# Designing a minibinder against an XRE family regulator

The target was an XRE family transcriptional regulator, possibly a single domain of the full protein. Its binding site consisted of a largely hydrophobic helical face and an adjoining loop.

Target sequence: MESYARKEQRRVKEEISSRFQLADLLGIHMQKLFDDKNEMTLPHVWDAYPELFADEKKTFEERQKAEELERARESRREYAARYNEMRRRRGLS

Starting 83-residue minibinder: SRADSAVALFLRALAAQRAGDPARARELAREYERRFPGSEVVVRLFSSPLSFEEIRGIFASVVSGIKSPETRDRHLRQLDEVQ

Folding the sequences together gives this model.
């Protein structure tokens, strides 16, 4: 059985996360109302609760790095595919 | 501006919440969504169990992310007036 302290910490974190989901959605909405000249920095929950959400921040940063690497790999595959498609089209003409 | 009108209407809904009139706050949130379509977040905020202080805190957090100091400070001052 999970300890009471861990269950309570999870409950608190879920409640705080739900509030920041609404804050994130409100921020996106407000960005659409302002001109491109008024950029907004959207809040992350770990900006307000750095110790409680330290693990979530680390996971987020690791995911961002992985996504950047995958976009780079995908871009290289797309370049190769465009090159091969270009050769096929020239071969058909 | 359209943004200023949206902020003003949001803050009217927040003022109704502070005054203990959540039905009025929800009416104003629905008017907000009609005038500024594309998001249900304002209706969600005022239909949730969140308190006035919690909704105020969410708005303050969002506004604090505005890069223009003049615009950010203007809207923070408007928020303080709901007190």
């Amino acid at each position: 059985m999970e300890s009471y302290a861990r269950k309570e910490q999870r409950r608190v974190k879920e409640e705080i996360s739900s509030r920041f989901q609404l804050a994130d959605l409100l921020g996106i909405h407000m960005q659409k109302l302002f001109d491109d000249k008024n950029e907004m920095t959207l809040p992350h929950v770990w900006d307000a609760y750095p110790e409680l959400f330290a693990d979530e921040k680390k996971t987020f940063e690791e995911r961002q790095k992985a996504e950047e690497l995958e976009r780079a790999r995908e871009s290289r595959r797309e370049y190769a595919a465009r090159y091969n498609e270009m050769r096929r089209r020239r071969g058909l003409s | 501006s359209r943004a200023d009108s949206a902020v003003a209407l949001f803050l009217r809904a927040l003022a109704a919440q502070r005054a203990g009139d959540p039905a009025r706050a929800r009416e104003l949130a629905r008017e907000y969504e009609r005038r500024f379509p594309g998001s249900e977040v304002v209706v969600r905020l005022f239909s949730s169990p969140l308190s006035f202080e919690e909704i105020r805190g969410i708005f303050a957090s969002v506004v604090s992310g505005i890069k223009s100091p003049e615009t950010r400070d203007r809207h923070l001052r408007q928020l303080d007036e709901v007190q």

Nothing was measured in a lab: every structure and every outcome was computed. Each variant was built on the current lead, the best design up to that point, and compared with it.

## The helical face and its edges

The first variant combined Arg44Ile, Ile58Tyr and His75Phe, and was predicted to bind more weakly. In the starting design, these binder positions had rested against the target's Leu22, Ala23 and Phe34, respectively. The variant could not be placed reliably on the target, so its contacts were unknown, though a tyrosine may have been too bulky opposite Ala23.

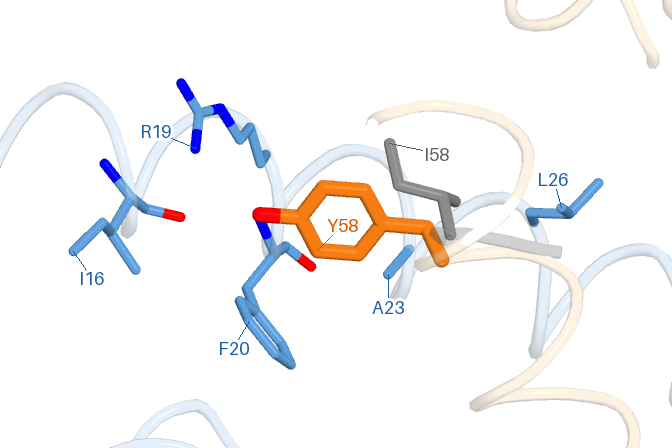
Ile58Tyr overlaid on the lead's pose near target Arg19, Phe20 and Ala23, with the old side chain gray, the new one orange and target residues blue. The close-ups each come from a single predicted structure, whose polar contacts are dashed; the text follows the consensus of the predictions, so the two can differ.

Ala6Gly with Gly65Ala also underperformed in silico. Binder Ala6 had only grazed target Leu33, while Gly65 had formed a backbone hydrogen bond with target Thr41. The new binding mode was uncertain. Glycine tends to destabilize helices, so one possible cause was a loosened first helix.

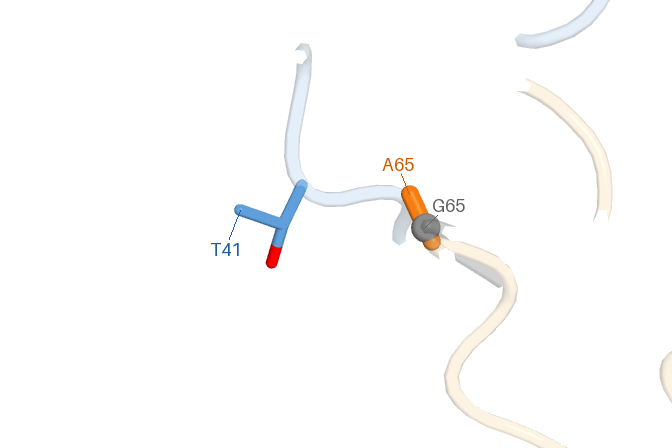
Gly65Ala overlaid on the lead's pose beside target Thr41.

With Phe10Asn, Arg44His and Val62Ile, predicted affinity fell sharply. Binder Phe10 had covered target Leu26, Arg44 had leaned on Leu22, and Val62 had nestled among Ala23, Leu26, Gly27 and Met30. No dependable pose emerged. A polar asparagine would cover leucine poorly, and isoleucine may have crowded the space that valine filled.

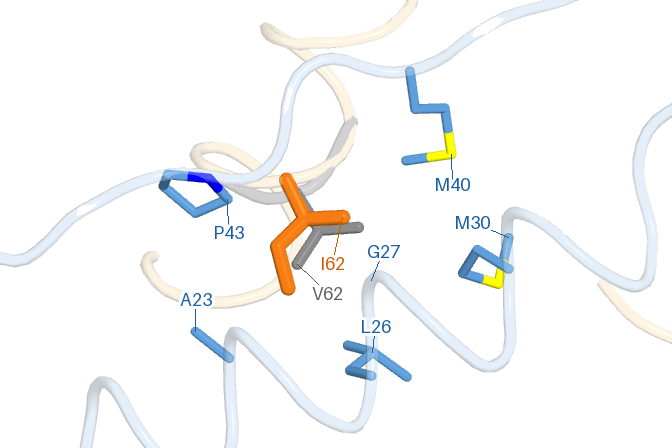
Val62Ile overlaid on the lead's pose among target Ala23, Leu26, Gly27 and Met30.

Phe36Leu, Leu50Met and Gly65Asp together were expected to hurt binding. Binder Phe36 had brushed target His29 and Leu33, Leu50 had lain against Arg19, and Gly65 had bonded to Thr41. The variant's placement was unresolved, but a charged aspartate may have been a poor neighbor for the target's loop.

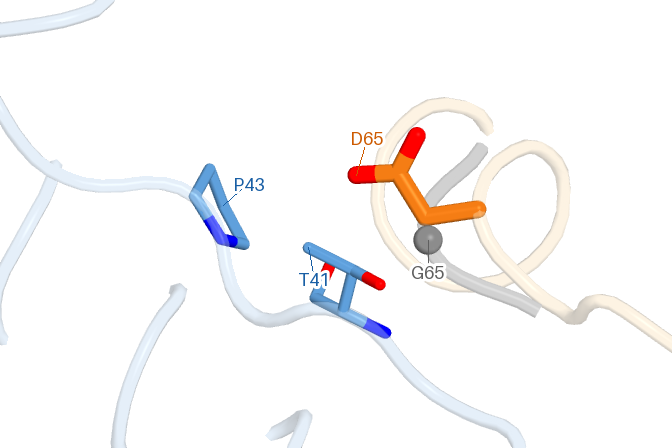
Gly65Asp beside target Thr41 and Pro43.

Tyr32Phe, Leu50Lys and Glu54Asp brought a large predicted loss. Binder Tyr32 had both packed against and hydrogen-bonded to target His29, while Leu50 and a salt bridge from Glu54 had engaged target Arg19. Without a trustworthy pose, only chemistry offered clues: phenylalanine lacks the bonding hydroxyl, lysine could repel arginine, and aspartate has a shorter reach than glutamate.

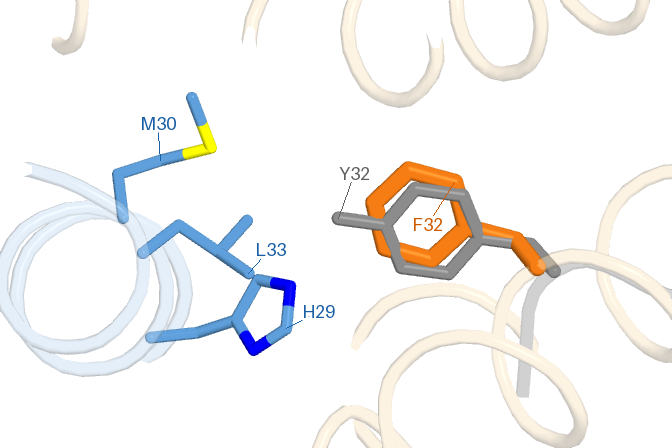
Tyr32Phe overlaid on the lead's pose near target His29, Met30 and Leu33.

The variant carrying Phe10Gln, Leu45Thr and Leu50Gln was predicted to bind more weakly. The original side chains had contacted the target's Leu26, Leu22 and Arg19, respectively. All the replacements were more polar, which plausibly weakened the hydrophobic packing, although the modelled complex was too uncertain to show it. The starting design remained the current lead.

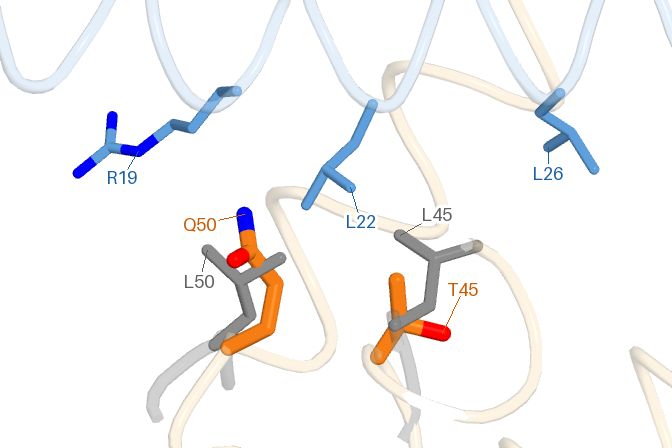
Leu45Thr and Leu50Gln overlaid on the lead's pose near target Arg19, Leu22 and Leu26.

## Around the target's Phe20 and loop

Arg2Tyr with Ser61Trp raised predicted affinity and became the current lead. Binder Tyr2 kept the arginine's contact with target Leu33, which Ala6 now packed against too. Where Ser61 had hardly reached target Pro43, Trp61 spread across Phe20, Ala23, Pro43 and His44. Burying this largely nonpolar patch under an indole ring was the likelier source of the gain, though neither change was tested alone.

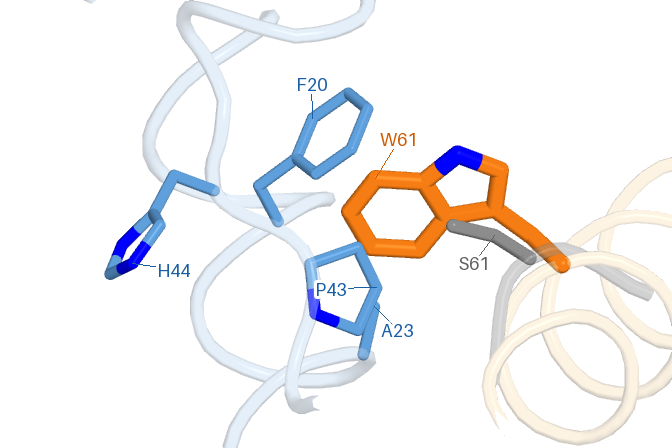
Ser61Trp with target Phe20, Ala23, Pro43 and His44.

Next came Tyr32Arg, Phe36Gln and Ile66Met, which underperformed badly in silico. Binder Tyr32 and, loosely, Phe36 had met target His29, while Ile66 had sat against Phe34 and Met40. No convincing complex was found. Losing aromatic rings near the histidine, or swapping a compact isoleucine for a flexible methionine, could each have contributed.

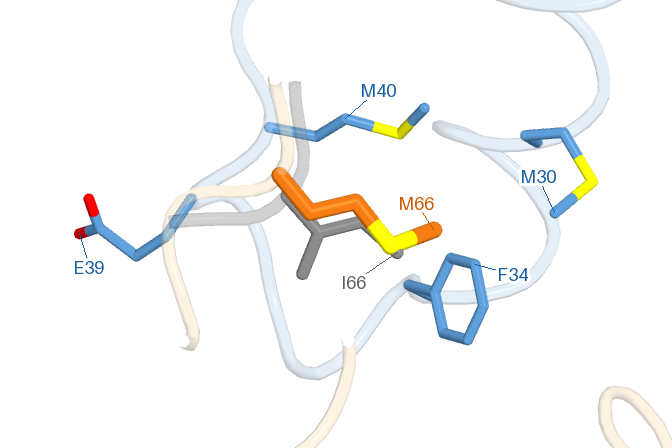
Ile66Met overlaid on the lead's pose near target Met30, Phe34, Glu39 and Met40.

Gly65Trp, His75Phe and Asp80Glu were together predicted to bind more tightly, and all were carried forward. Binder Trp65 retained the backbone bond to target Thr41 and added packing against Pro43 and Asp47. Phe75, like the histidine before it, only skimmed target Phe34, and position 80 made no steady contact either way.

Elsewhere, binder Phe59 gained target Met30, Ile66 packed against Glu39, and Ser68 hydrogen-bonded to Glu39 through a backbone atom, while Phe10 lost Leu26. The tryptophan seemed the most likely contributor, since aromatic rings stack well on proline. Evidently, position 65 did not need to be glycine.

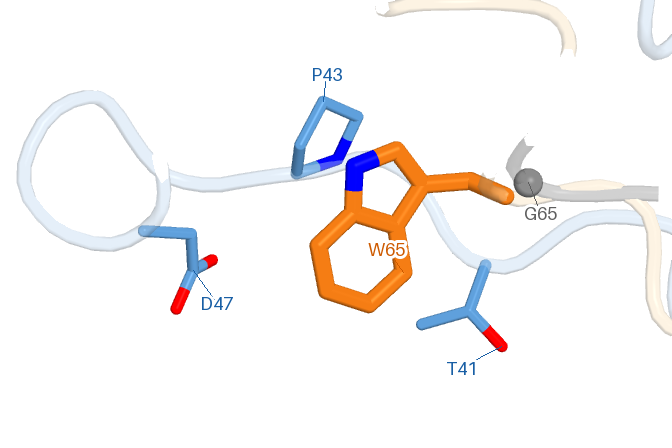
Gly65Trp with target Thr41, Pro43 and Asp47.

Predicted affinity dropped steeply with Gly38Glu, Leu45Tyr and Trp65Gln. Binder Gly38 had lain just beside target His29, Leu45 had covered Leu22 and Leu26, and Trp65 had covered Pro43 and Asp47. The pose became unreliable. Glutamine probably could not replace the broad ring, but a strained binder loop or a crowded tyrosine was also possible.

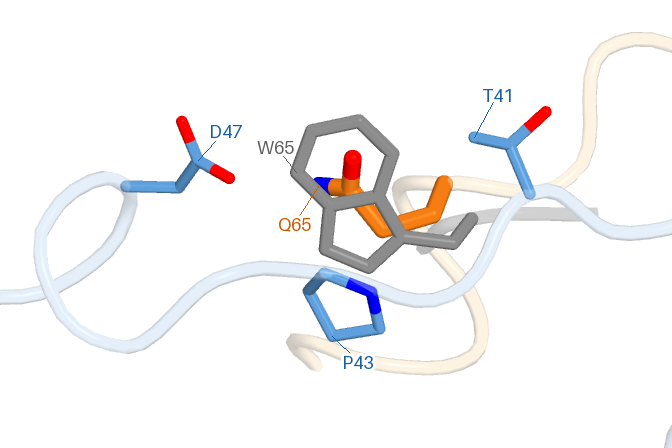
Trp65Gln overlaid on the lead's pose near target Thr41, Pro43 and Asp47.

Gly38Ser, Ile58Val and Lys67Tyr were likewise expected to hurt considerably. Binder Gly38 had bordered target His29, and Ile58 had contacted Ala23. Lys67 had lain along target Asn38 and Glu39, hydrogen-bonding to the backbone of both. With no clear pose, the cause stayed open: tyrosine gave up a positive charge near Glu39, valine offered less packing, and serine may have restricted the binder's loop.

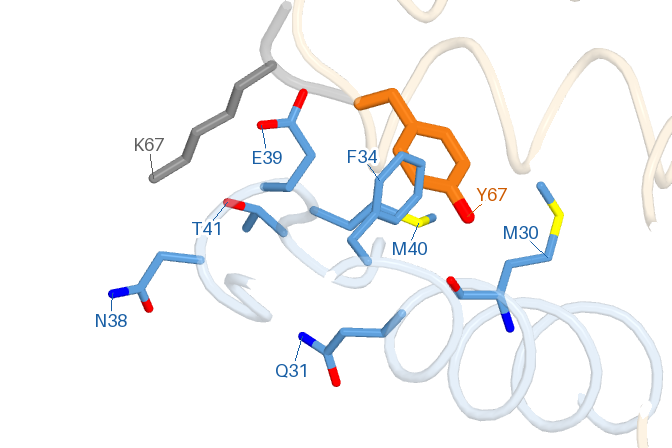
Lys67Tyr overlaid on the lead's pose near target Phe34, Asn38, Glu39 and Met40.

For Leu14Val, Trp65Ala and Leu79Phe, the result was a large predicted loss. Neither binder leucine had touched the target consistently, so Trp65 was the only interface residue changed. The variant could not be positioned with confidence. Losing the ring over target Pro43 was a reasonable explanation, although the other changes might have disturbed the binder's fold.

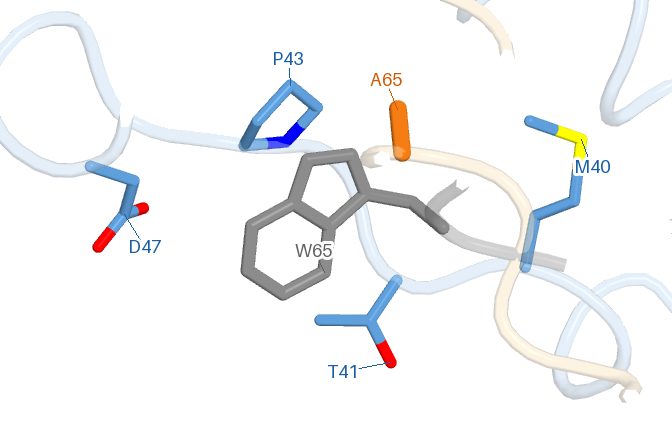
Trp65Ala overlaid on the lead's pose near target Met40, Thr41, Pro43 and Asp47.

## Along the target's Leu22, Leu26 and Met30

Ser5Glu with Val42Ile outperformed the current lead in silico and replaced it. Binder position 5 had no steady target contact before or after. Ile42 kept valine's light touch on target Leu26 and also brushed His29. Binder Ile58 gained target Arg19 and Trp61 gained Arg19 and Ala23, while Leu45 lost Leu26. The changed residues' own contacts explained little, so a subtle shift in how the helices sat may have been responsible.

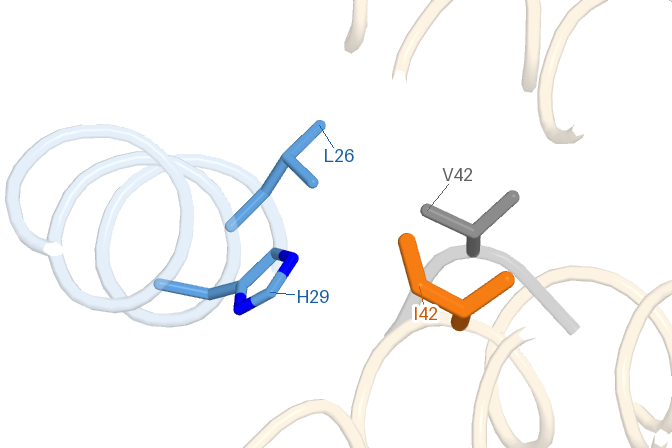
Val42Ile with target Leu26 and His29.

The pair Ala15Glu and Leu50Ile was predicted to bind much more weakly. Binder position 15 stayed out of steady contact, and position 50 only grazed target Leu22 with either side chain. Binder Ile58 and Trp61 lost target Arg19, and Ala3 lost Leu33, while Trp61 gained Pro43 and Val62 gained Met30. These shifts suggested an indirect effect but did not readily account for its size.

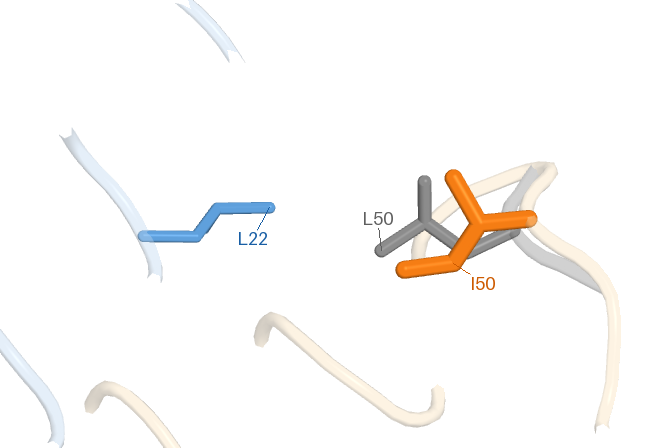
Leu50Ile beside target Leu22.

Val41Leu, Val63Pro and Phe75Leu sent predicted affinity far down. Binder Val41 had fitted against target Leu25 and Leu26, whereas Val63 and Phe75 had made only glancing contact with Met30 and Phe34, respectively. The resulting pose was doubtful. Proline may have distorted the binder's fourth helix, which carried both interface tryptophans.

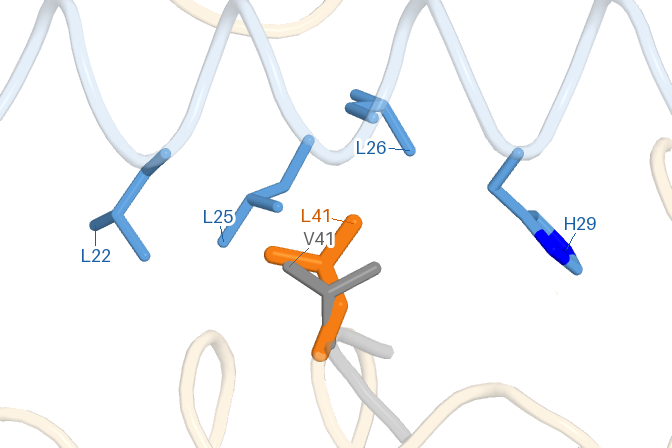
Val41Leu with target Leu22, Leu25, Leu26 and His29.

Tyr32Gln, Val63Pro and Ile66Phe also produced a heavy predicted loss, with no credible placement on the target. Binder Tyr32 had bonded to target His29, Val63 had skirted Met30, and Ile66 had packed against Phe34, Glu39 and Met40. The proline was again a suspect, but so were the lost tyrosine ring and the bulkier residue at position 66.

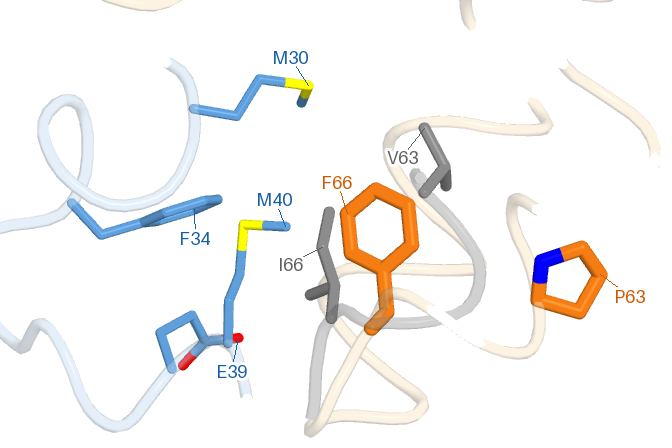
Ile66Phe and Val63Pro overlaid on the lead's pose near target Met30, Phe34, Glu39 and Met40.

## What the target wants from a binder

The best design carried Arg2Tyr, Ser5Glu, Val42Ile, Ser61Trp, Gly65Trp, His75Phe and Asp80Glu. It was predicted to bind far more tightly than the starting design, with a confidently modelled interface.

Final sequence: SYADEAVALFLRALAAQRAGDPARARELAREYERRFPGSEVIVRLFSSPLSFEEIRGIFAWVVSWIKSPETRDRFLRQLEEVQ

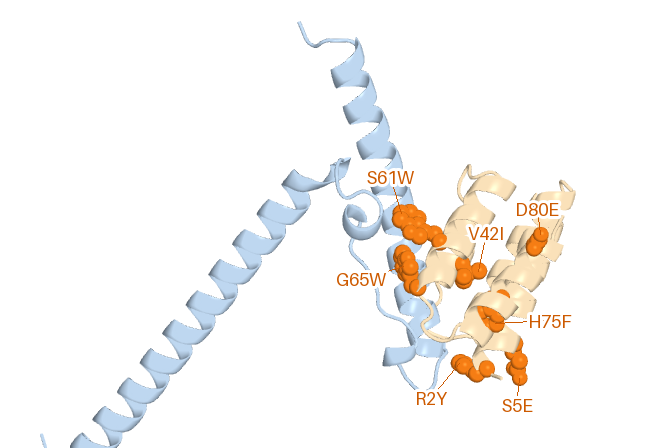
The whole final complex, with the target pale blue, the binder pale orange and side chains that differ from the start as orange spheres.

The predictions favored large aromatic side chains at binder positions 61 and 65. In the final model, Trp61 lay against target Arg19, Phe20, Ala23 and Tyr49. Trp65 reached from Phe20, Ala23, Asp24 and Gly27 to Met40, Leu42 and Pro43, keeping its backbone bond to Thr41.

Around them, the predictions favored keeping aliphatic residues at binder positions 41, 45, 58 and 62 over the target's Leu22, Ala23, Leu25 and Leu26, with Phe59 on Met30. Binder Tyr2, Ala3 and Ala6 covered target Leu33, and Tyr32 supplied a ring and a hydrogen bond for His29. Binder Ile66 suited the target's Phe34 and Met40, while Lys67 and Ser68 hydrogen-bonded to Glu39.

The predictions disfavored variants that put polar residues on the hydrophobic face, placed proline in the fourth helix, or replaced Tyr32, Gly38, Leu50, Trp65 or Ile66. Every variant held several changes, so these preferences were inferred from combinations and remained unproven for any single position.